# Minibinder mutations against an Obtectomera alcohol dehydrogenase

Target sequence: MDINSMAVMEWTVKFYKYMSLANGGKGGTIINVSSIFGYRITPFIPYYHASKYAVLGFSKSMGHEKNFQKFGVRVVTLCPGLTHTNLTANPNAWEDLLDEFVEDLQSNYDWQDPSAIGDGTVEIFREGDSGSAWVVEGSRPAEKIKF

Starting binder: MEDPNAPVDNPNEEDGVDRVLVLPMEDANGDVLVAVLDQDEPPTVEQVRRIAELAFEDADEAEEYIEELEAQ

Computed backbone of the complex, before any changes:
């Protein structure tokens, strides 16, 4: 399990407890960031898939309608597609698959700029029910993911 | 969404609370970034848009922006 997914979940629980009406908080919204690779599979990045699947499952459970009704904290998941960032400028893959992964990334995805994430997050904050997950891909409007 | 200073409406507004936005995410070095806006007013469209965009561009800029908002 990637250490970074564990840190995300630990921080989320910490802020959730702070915000919770049960603990004297004011309620609010948490938007956790997974990825399209949190529910789609490639052969190149098994640890990244595992960590983003974990964030997605954790966030859906924490944001479950019953929890929102009790504690007043909406939890929604943002799943970005390929976005031009410093992270995606230096991709990595397991085994000897990096060249194939780079070719796949360049050929099969609609890349977007971070401004698309900003716009999509506004839509998600506006529209997202607690426990829902939304994809923002190809600079298109945020779209609720159907599982 | 023409007015960047308008509050962002959300489907839970009648339950009364949309004051804190937390985006736990990774920065370019793999460090966990948590962007938290804690204010008494609902966040504006520009606040939500900028925090999310900056969090993907540069974690330090996201933190600086939030600090500026909270100092107001």
């Amino acid at each position: 399990m990637d250490i970074n997914s564990m840190a995300v979940m630990e921080w989320t629980v910490k802020f959730y407890k702070y915000m919770s009406l049960a603990n004297g908080g004011k309620g609010g919204t948490i938007i956790n960031v997974s990825s399209i690779f949190g529910y789609r599979i490639t052969p190149f990045i098994p640890y990244y898939h595992a960590s983003k699947y974990a964030v997605l499952g954790f966030s859906k459970s924490m944001g479950h309608e019953k929890n929102f009704q009790k504690f007043g904290v909406r939890v929604v998941t943002l799943c970005p597609g390929l976005t031009h960032t410093n992270l995606t400028a230096n991709p990595n893959a397991w085994e000897d698959l990096l060249d194939e992964f780079v070719e796949d990334l360049q050929s099969n995805y609609d890349w977007q700029d971070p401004s698309a994430i900003g716009d999509g997050t506004v839509e998600i904050f506006r529209e997202g029910d607690s426990g829902s997950a939304w994809v923002v891909e190809g600079s298109r409007p945020a779209e609720k993911i159907k599982f | 969404m023409e007015d960047p200073n308008a509050p962002v409406d959300n489907p839970n507004e009648e339950d009364g609370v949309d004051r804190v936005l937390v985006l736990p995410m990774e920065d370019a070095n793999g460090d966990v970034l948590v962007a938290v806006l804690d204010q008494d007013e609902p966040p504006t469209v520009e606040q939500v848009r900028r925090i999310a965009e900056l969090a993907f561009e540069d974690a330090d800029e996201a933190e600086e922006y939030i600090e500026e908002l909270e100092a107001q």

All structures and outcomes here were computed, and none was measured.

## Aspartate 38 to glutamate, proline 43 to isoleucine

This variant was predicted to perform better than the starting design and became the incumbent. On the binder's second strand, Glu38 kept the hydrogen bond to target Tyr18, lay against that residue and added a salt bridge to target Lys26, probably through its longer reach. Loop residue Ile43 touched target Phe125, as proline had. The pose also shifted, and neither mutation could be credited alone.

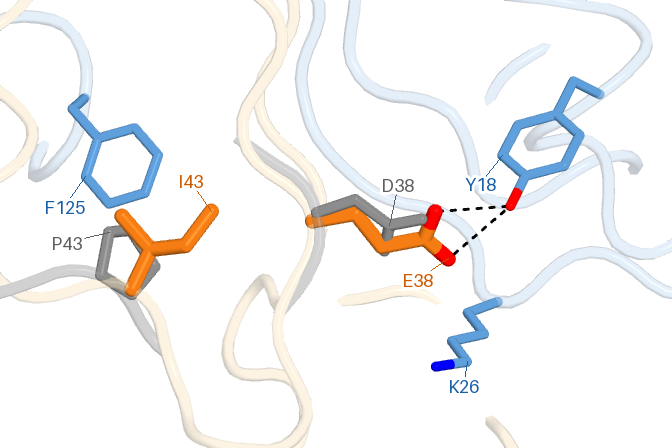
Aspartate 38 to glutamate and proline 43 to isoleucine near target Tyr18, Lys26 and Phe125, with old side chains gray, new ones orange and target residues blue. Throughout, dashed lines are the polar contacts of just the one model drawn; the text counts only contacts that most of the models share.

## Aspartate 31 to asparagine, glutamate 53 to arginine

Predicted affinity was about maintained, and the incumbent stayed. Binder position 31 lost only a marginal contact with target Asn4. In the first helix, Arg53 met target Pro114 and Ser115 just as glutamate had, suggesting that charge mattered little there.

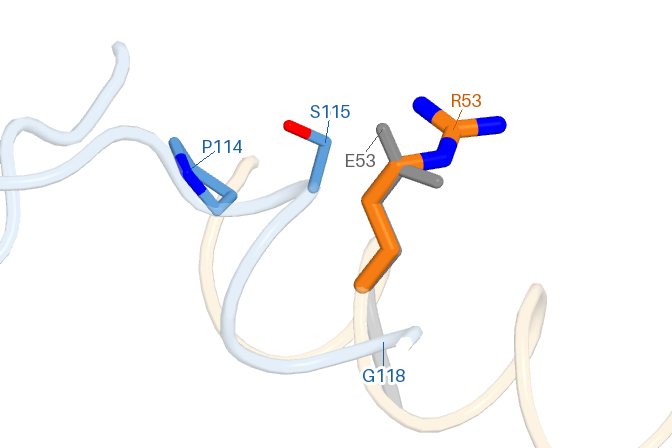
Glutamate 53 to arginine beside target Pro114, Ser115 and Gly118.

## Valine 22 to proline, glutamate 26 to glutamine, glutamate 53 to leucine

With these mutations, modelled affinity fell sharply. The binder's first strand normally paired with a target strand, but Pro22 and nearby Val20 both lost backbone hydrogen bonds to target Thr29, and the pose shifted. Proline has no amide hydrogen to donate, making it the likeliest cause. Binder Gln26 also left target Asn4, while Leu53 kept its position's contacts.

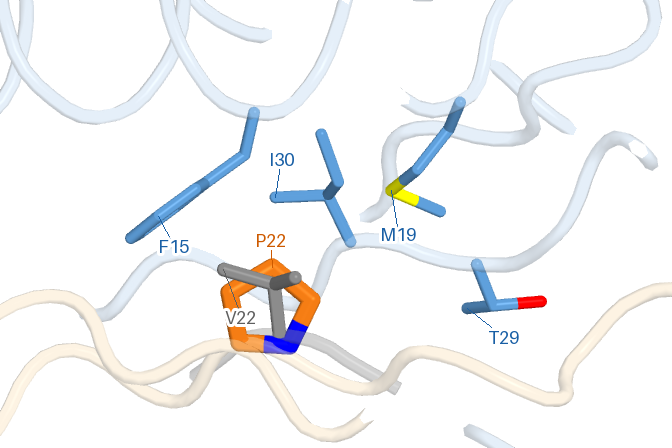
Valine 22 to proline near target Phe15, Met19, Thr29 and Ile30.

## Glutamate 2 to valine, arginine 49 to glutamate

Computed binding was greatly reduced. Arg49, in the binder's first helix, had formed a salt bridge with target Asp119, whereas glutamate put a like charge beside it. Repulsion was the probable explanation, since binder position 2 had no steady contact before or after.

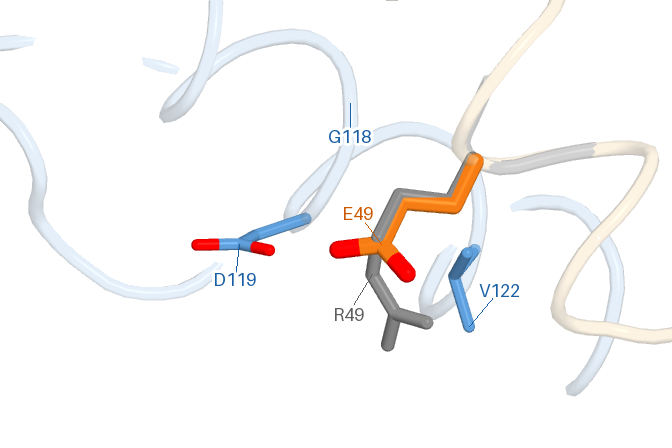
Arginine 49 to glutamate near target Gly118, Asp119 and Val122.

## Valine 22 to leucine, glutamate 38 to tyrosine

With both in place, the binder was expected to bind worse. Its Leu22 preserved the strand pairing but lost target Met19. Its Tyr38 held neither target Tyr18 nor Lys26, and giving up that hydrogen bond and salt bridge plausibly contributed.

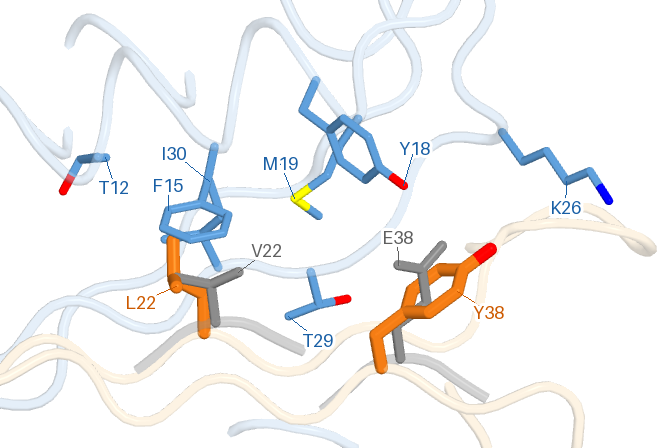
Valine 22 to leucine and glutamate 38 to tyrosine amid target Phe15, Tyr18, Met19 and Lys26.

## Aspartate 9 to glutamate, glutamate 13 to phenylalanine, proline 24 to isoleucine

Predicted recognition of the target improved, and this variant became the incumbent. Binder Pro24 had only grazed the target. Ile24 settled against target Val8, Trp11, Thr12 and Ile30 and made backbone hydrogen bonds with Ile31 and Val33, consistent with isoleucine's preference for strands. In the binder's opening loop, previously free position 13 now reached target Gly28, Phe68 and Arg74, while Glu9 merely brushed target Arg126. Their separate contributions were unresolved.

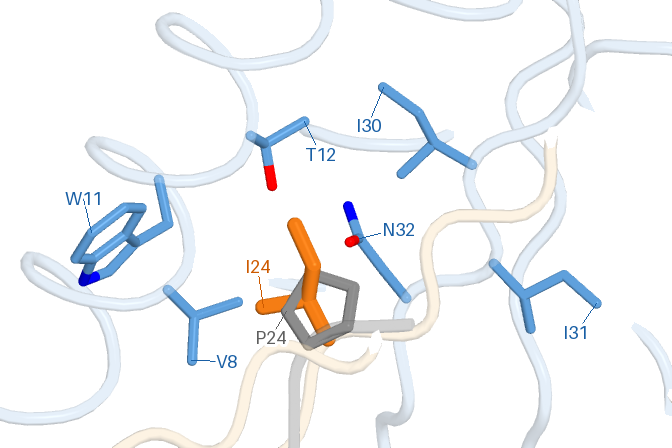
Proline 24 to isoleucine among target Val8, Trp11, Thr12, Ile30, Ile31 and Asn32.

## Glutamine 39 to serine, glutamine 47 to glutamate

This variant was predicted to perform worse than the incumbent. Binder loop position 39 only skimmed target Lys26 in either form, and helix position 47 stayed clear of the target. Elsewhere, binder Ala28 lost target Asn86 and binder Phe56 lost target Pro114, but the mutated residues' own contacts explained nothing.

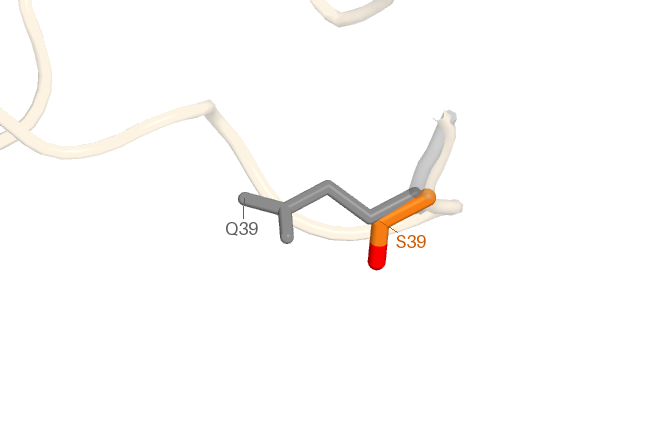
Glutamine 39 to serine, with no target residue close enough to draw.

## Isoleucine 24 to lysine, glutamate 57 to isoleucine

Modelled affinity worsened greatly. Binder Lys24 kept the strand pairing and hydrogen-bonded to the backbone of target Val8, but lost target Trp11 and Ile30. A charged side chain probably suited this hydrophobic patch poorly. Ile57, in the binder's first helix, retained glutamate's contact with target Pro114.

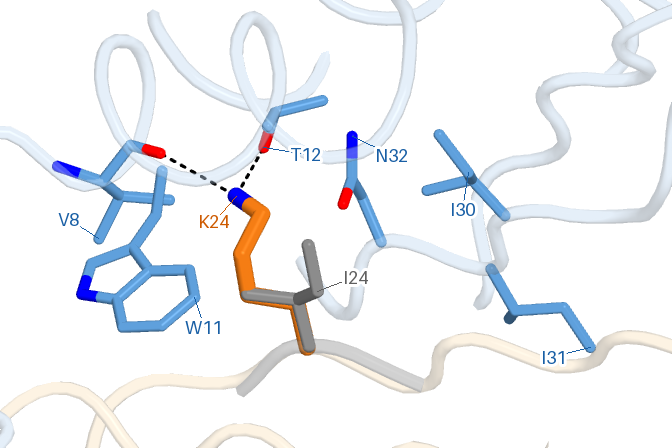
Isoleucine 24 to lysine near target Val8, Trp11, Thr12 and Ile30.

## Glutamate 14 to proline, glutamine 39 to serine, alanine 59 to glycine

When these mutations went in, predicted affinity fell. None of the positions engaged the target firmly before or after, although binder Asn10 lost its hydrogen bond to the backbone of target Phe125. Proline may have constrained the opening loop, or glycine loosened the second helix. Ser39 had now appeared in both this and an earlier poorer variant, never alone.

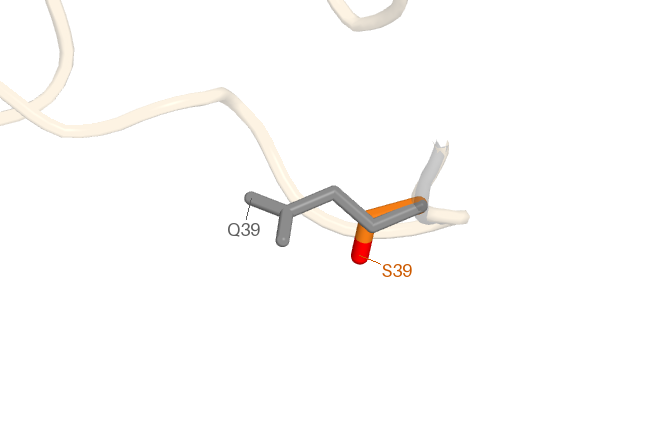
Glutamine 39 to serine, shown without target residues because none lies near enough.

## Valine 22 to alanine, alanine 28 to aspartate

Computed binding was essentially unchanged, so the incumbent stayed. Binder Ala22 gave up side-chain contacts with target Phe15, Met19 and Ile30 but kept its backbone hydrogen bonds to Thr29 and Ile31. Backbone pairing therefore seemed more important here than bulk. Loop residue Asp28 touched target Asn86, as alanine had.

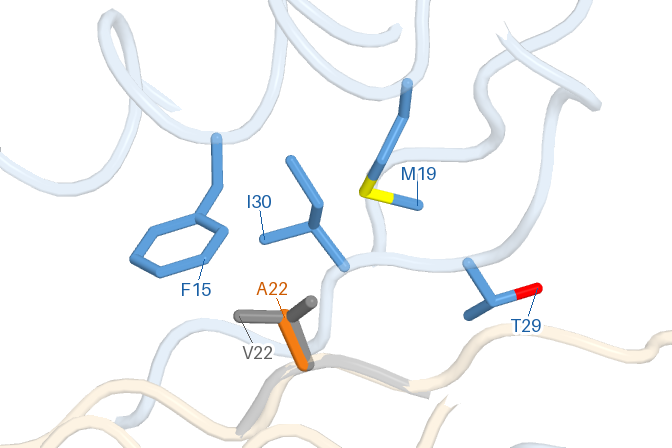
Valine 22 to alanine facing target Phe15, Met19, Thr29 and Ile30.

## Leucine 23 to lysine, glutamate 26 to alanine, alanine 28 to proline

With these in place, the binder was expected to bind far worse. Its Glu26 had hydrogen-bonded to target Asn4 and formed a salt bridge with Lys52, neither of which alanine's side chain could do. Binder Lys23 moved from target Ile31 to Val33, bringing charge to a hydrophobic surface, and Pro28 moved from target Asn86 to Leu87. Any of these could have contributed.

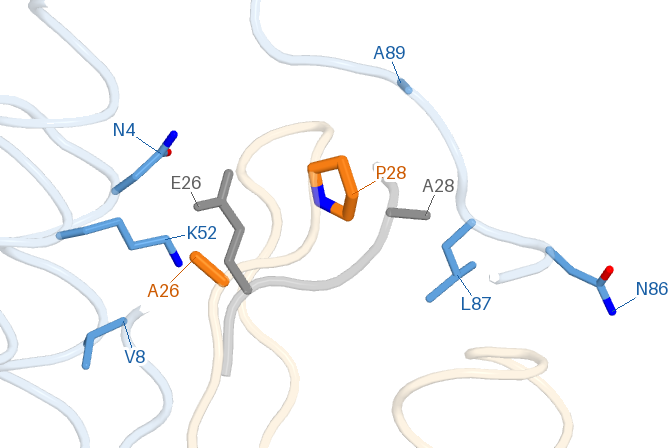
Glutamate 26 to alanine and alanine 28 to proline near target Asn4, Lys52, Asn86 and Leu87.

## Methionine 25 to phenylalanine, glutamate 26 to methionine, phenylalanine 56 to glutamine

Predicted recognition was poorer than in the incumbent. Binder Phe56, in the first helix, had touched target Val33, Leu78, Pro80, Thr85, Pro114 and Ile117, and polar glutamine kept only Ile117. Binder Met26 stayed against target Asn4 and Lys52 without the polar bonds. Both losses were plausible causes, whereas Phe25 preserved methionine's contact with target Val33.

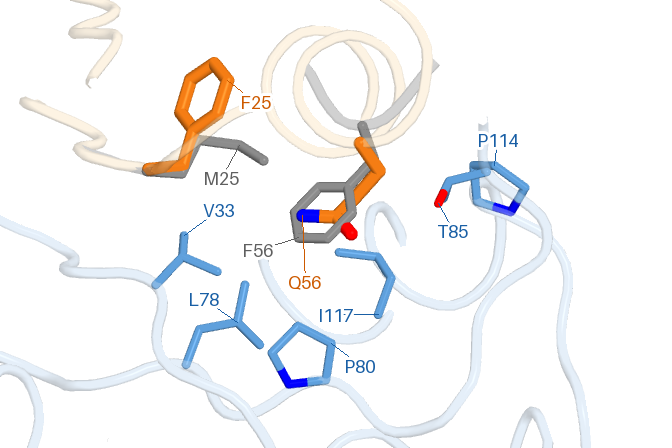
Phenylalanine 56 to glutamine and methionine 25 to phenylalanine near target Val33, Leu78, Pro80 and Ile117.

## Leucine 23 to alanine, glutamate 38 to tyrosine

This variant was predicted to perform far worse than the incumbent. Binder Tyr38 again lost target Tyr18 and Lys26, and small Ala23 hardly reached target Ile31, which leucine had covered. The opening loop also shed contacts. Tyrosine's repeated poor showing suggested that position 38 preferred glutamate, though it was never tested alone.

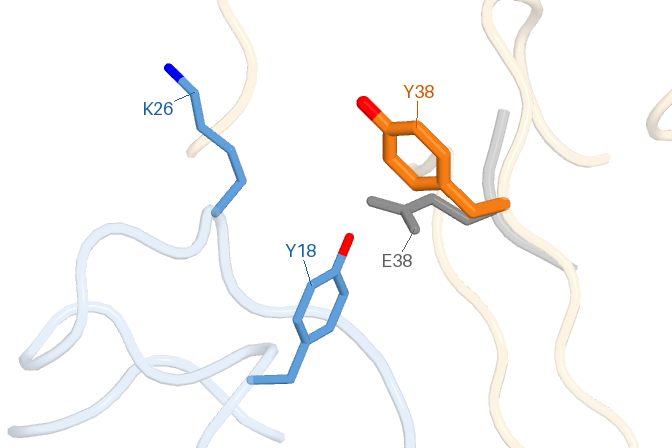
Glutamate 38 to tyrosine near target Tyr18 and Lys26.

## Aspartate 40 to glutamate, phenylalanine 56 to methionine

Modelled affinity was roughly maintained, and the incumbent stayed. Binder Met56 touched less of the target than phenylalanine, keeping Pro80 and Ile117 and adding Thr83. A flexible hydrophobic side chain apparently sufficed. Binder loop position 40 lost only a faint contact with target Lys26.

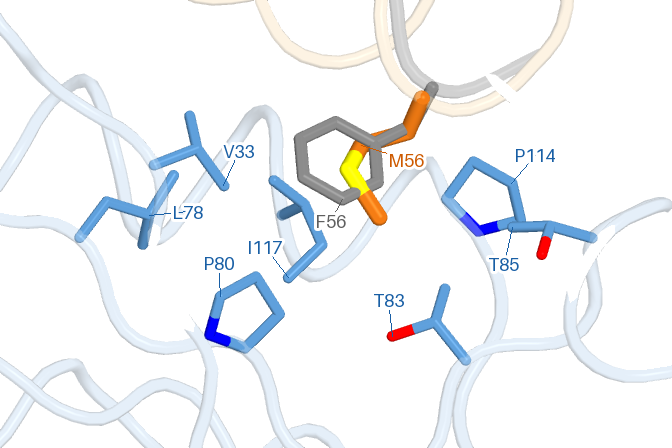
Phenylalanine 56 to methionine near target Pro80, Thr83, Pro114 and Ile117.

## Asparagine 12 to leucine, alanine 62 to leucine

With these mutations, predicted affinity rose, and the variant became the incumbent. Binder Leu12 lost asparagine's contact with target Phe68, and position 62, in the second helix, remained off the interface. Binder Leu21 gained target Thr29 and Leu23 gained target Val33, but both contacts had also appeared in variants that did not improve. The contacts left this gain unexplained.

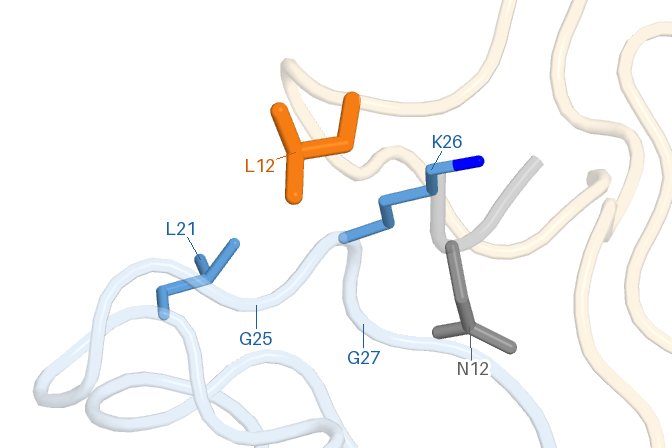
Asparagine 12 to leucine, with the old binder laid onto the new pose, near target Leu21, Gly25, Lys26 and Gly27.

## Alanine 55 to valine, phenylalanine 56 to tryptophan

Computed binding was reduced. Binder Trp56 kept target Pro80, Pro114 and Ile117, added Thr83 and made a backbone hydrogen bond with Thr85, while previously free position 55 brushed target Leu87. Binder Glu26, however, lost its salt bridge to target Lys52. The extra bulk may have disturbed the fit.

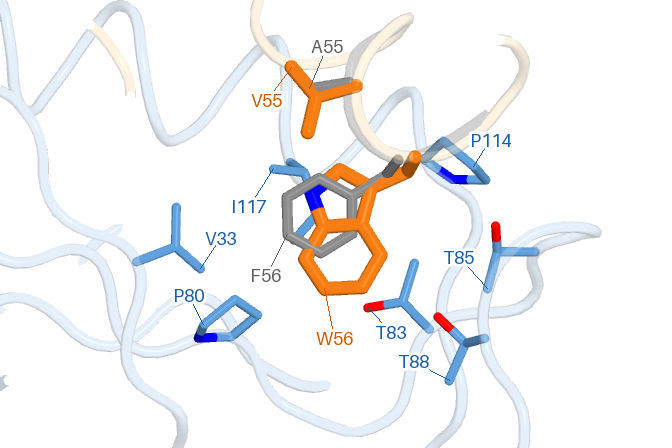
Phenylalanine 56 to tryptophan and alanine 55 to valine near target Pro80, Thr83, Thr85 and Ile117.

## Final design and target preferences

The best design carried Glu9, Leu12, Phe13, Ile24, Glu38, Ile43 and Leu62. It was predicted to bind far better than the start, with a confidently modelled interface.

Final binder: MEDPNAPVENPLFEDGVDRVLVLIMEDANGDVLVAVLEQDEPITVEQVRRIAELAFEDADELEEYIEELEAQ

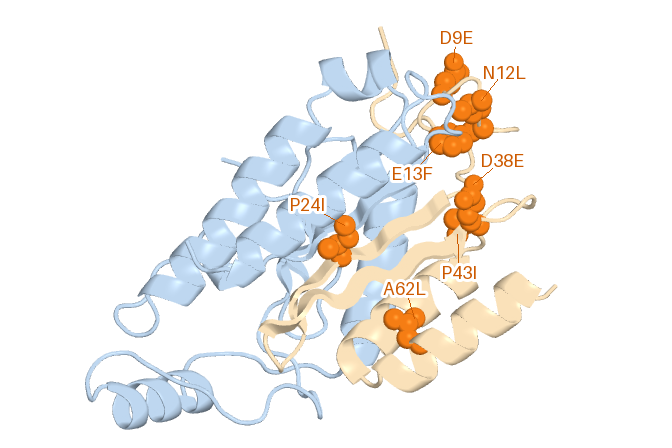
The final complex, with the target pale blue, the binder pale orange and side chains that differ from the start as orange spheres.

The predictions favored a binder strand, residues 20 to 24, paired with target Thr29, Ile31 and Val33. Along it, they favored valine or alanine at 22, leucine at 23 and hydrophobic isoleucine at 24 against target Val8 and Trp11. In the binder's first helix, Val45, Val48 and Ala52 covered the target helix around Thr121 and Val122, and position 56 suited phenylalanine or methionine against target Pro80 and Ile117.

The favored charges were complementary: binder Glu26 with target Lys52, Glu38 with target Lys26 and Arg49 with target Asp119. Binder Asp18 also paired with target Arg74 but was never varied.

Because mutations always came in groups, the features to avoid were inferred. The predictions disfavored proline in the pairing strand, lysine at 23 or 24, alanine at 23, uncharged residues at 26, tyrosine at 38, an acid at 49, and glutamine or tryptophan at 56.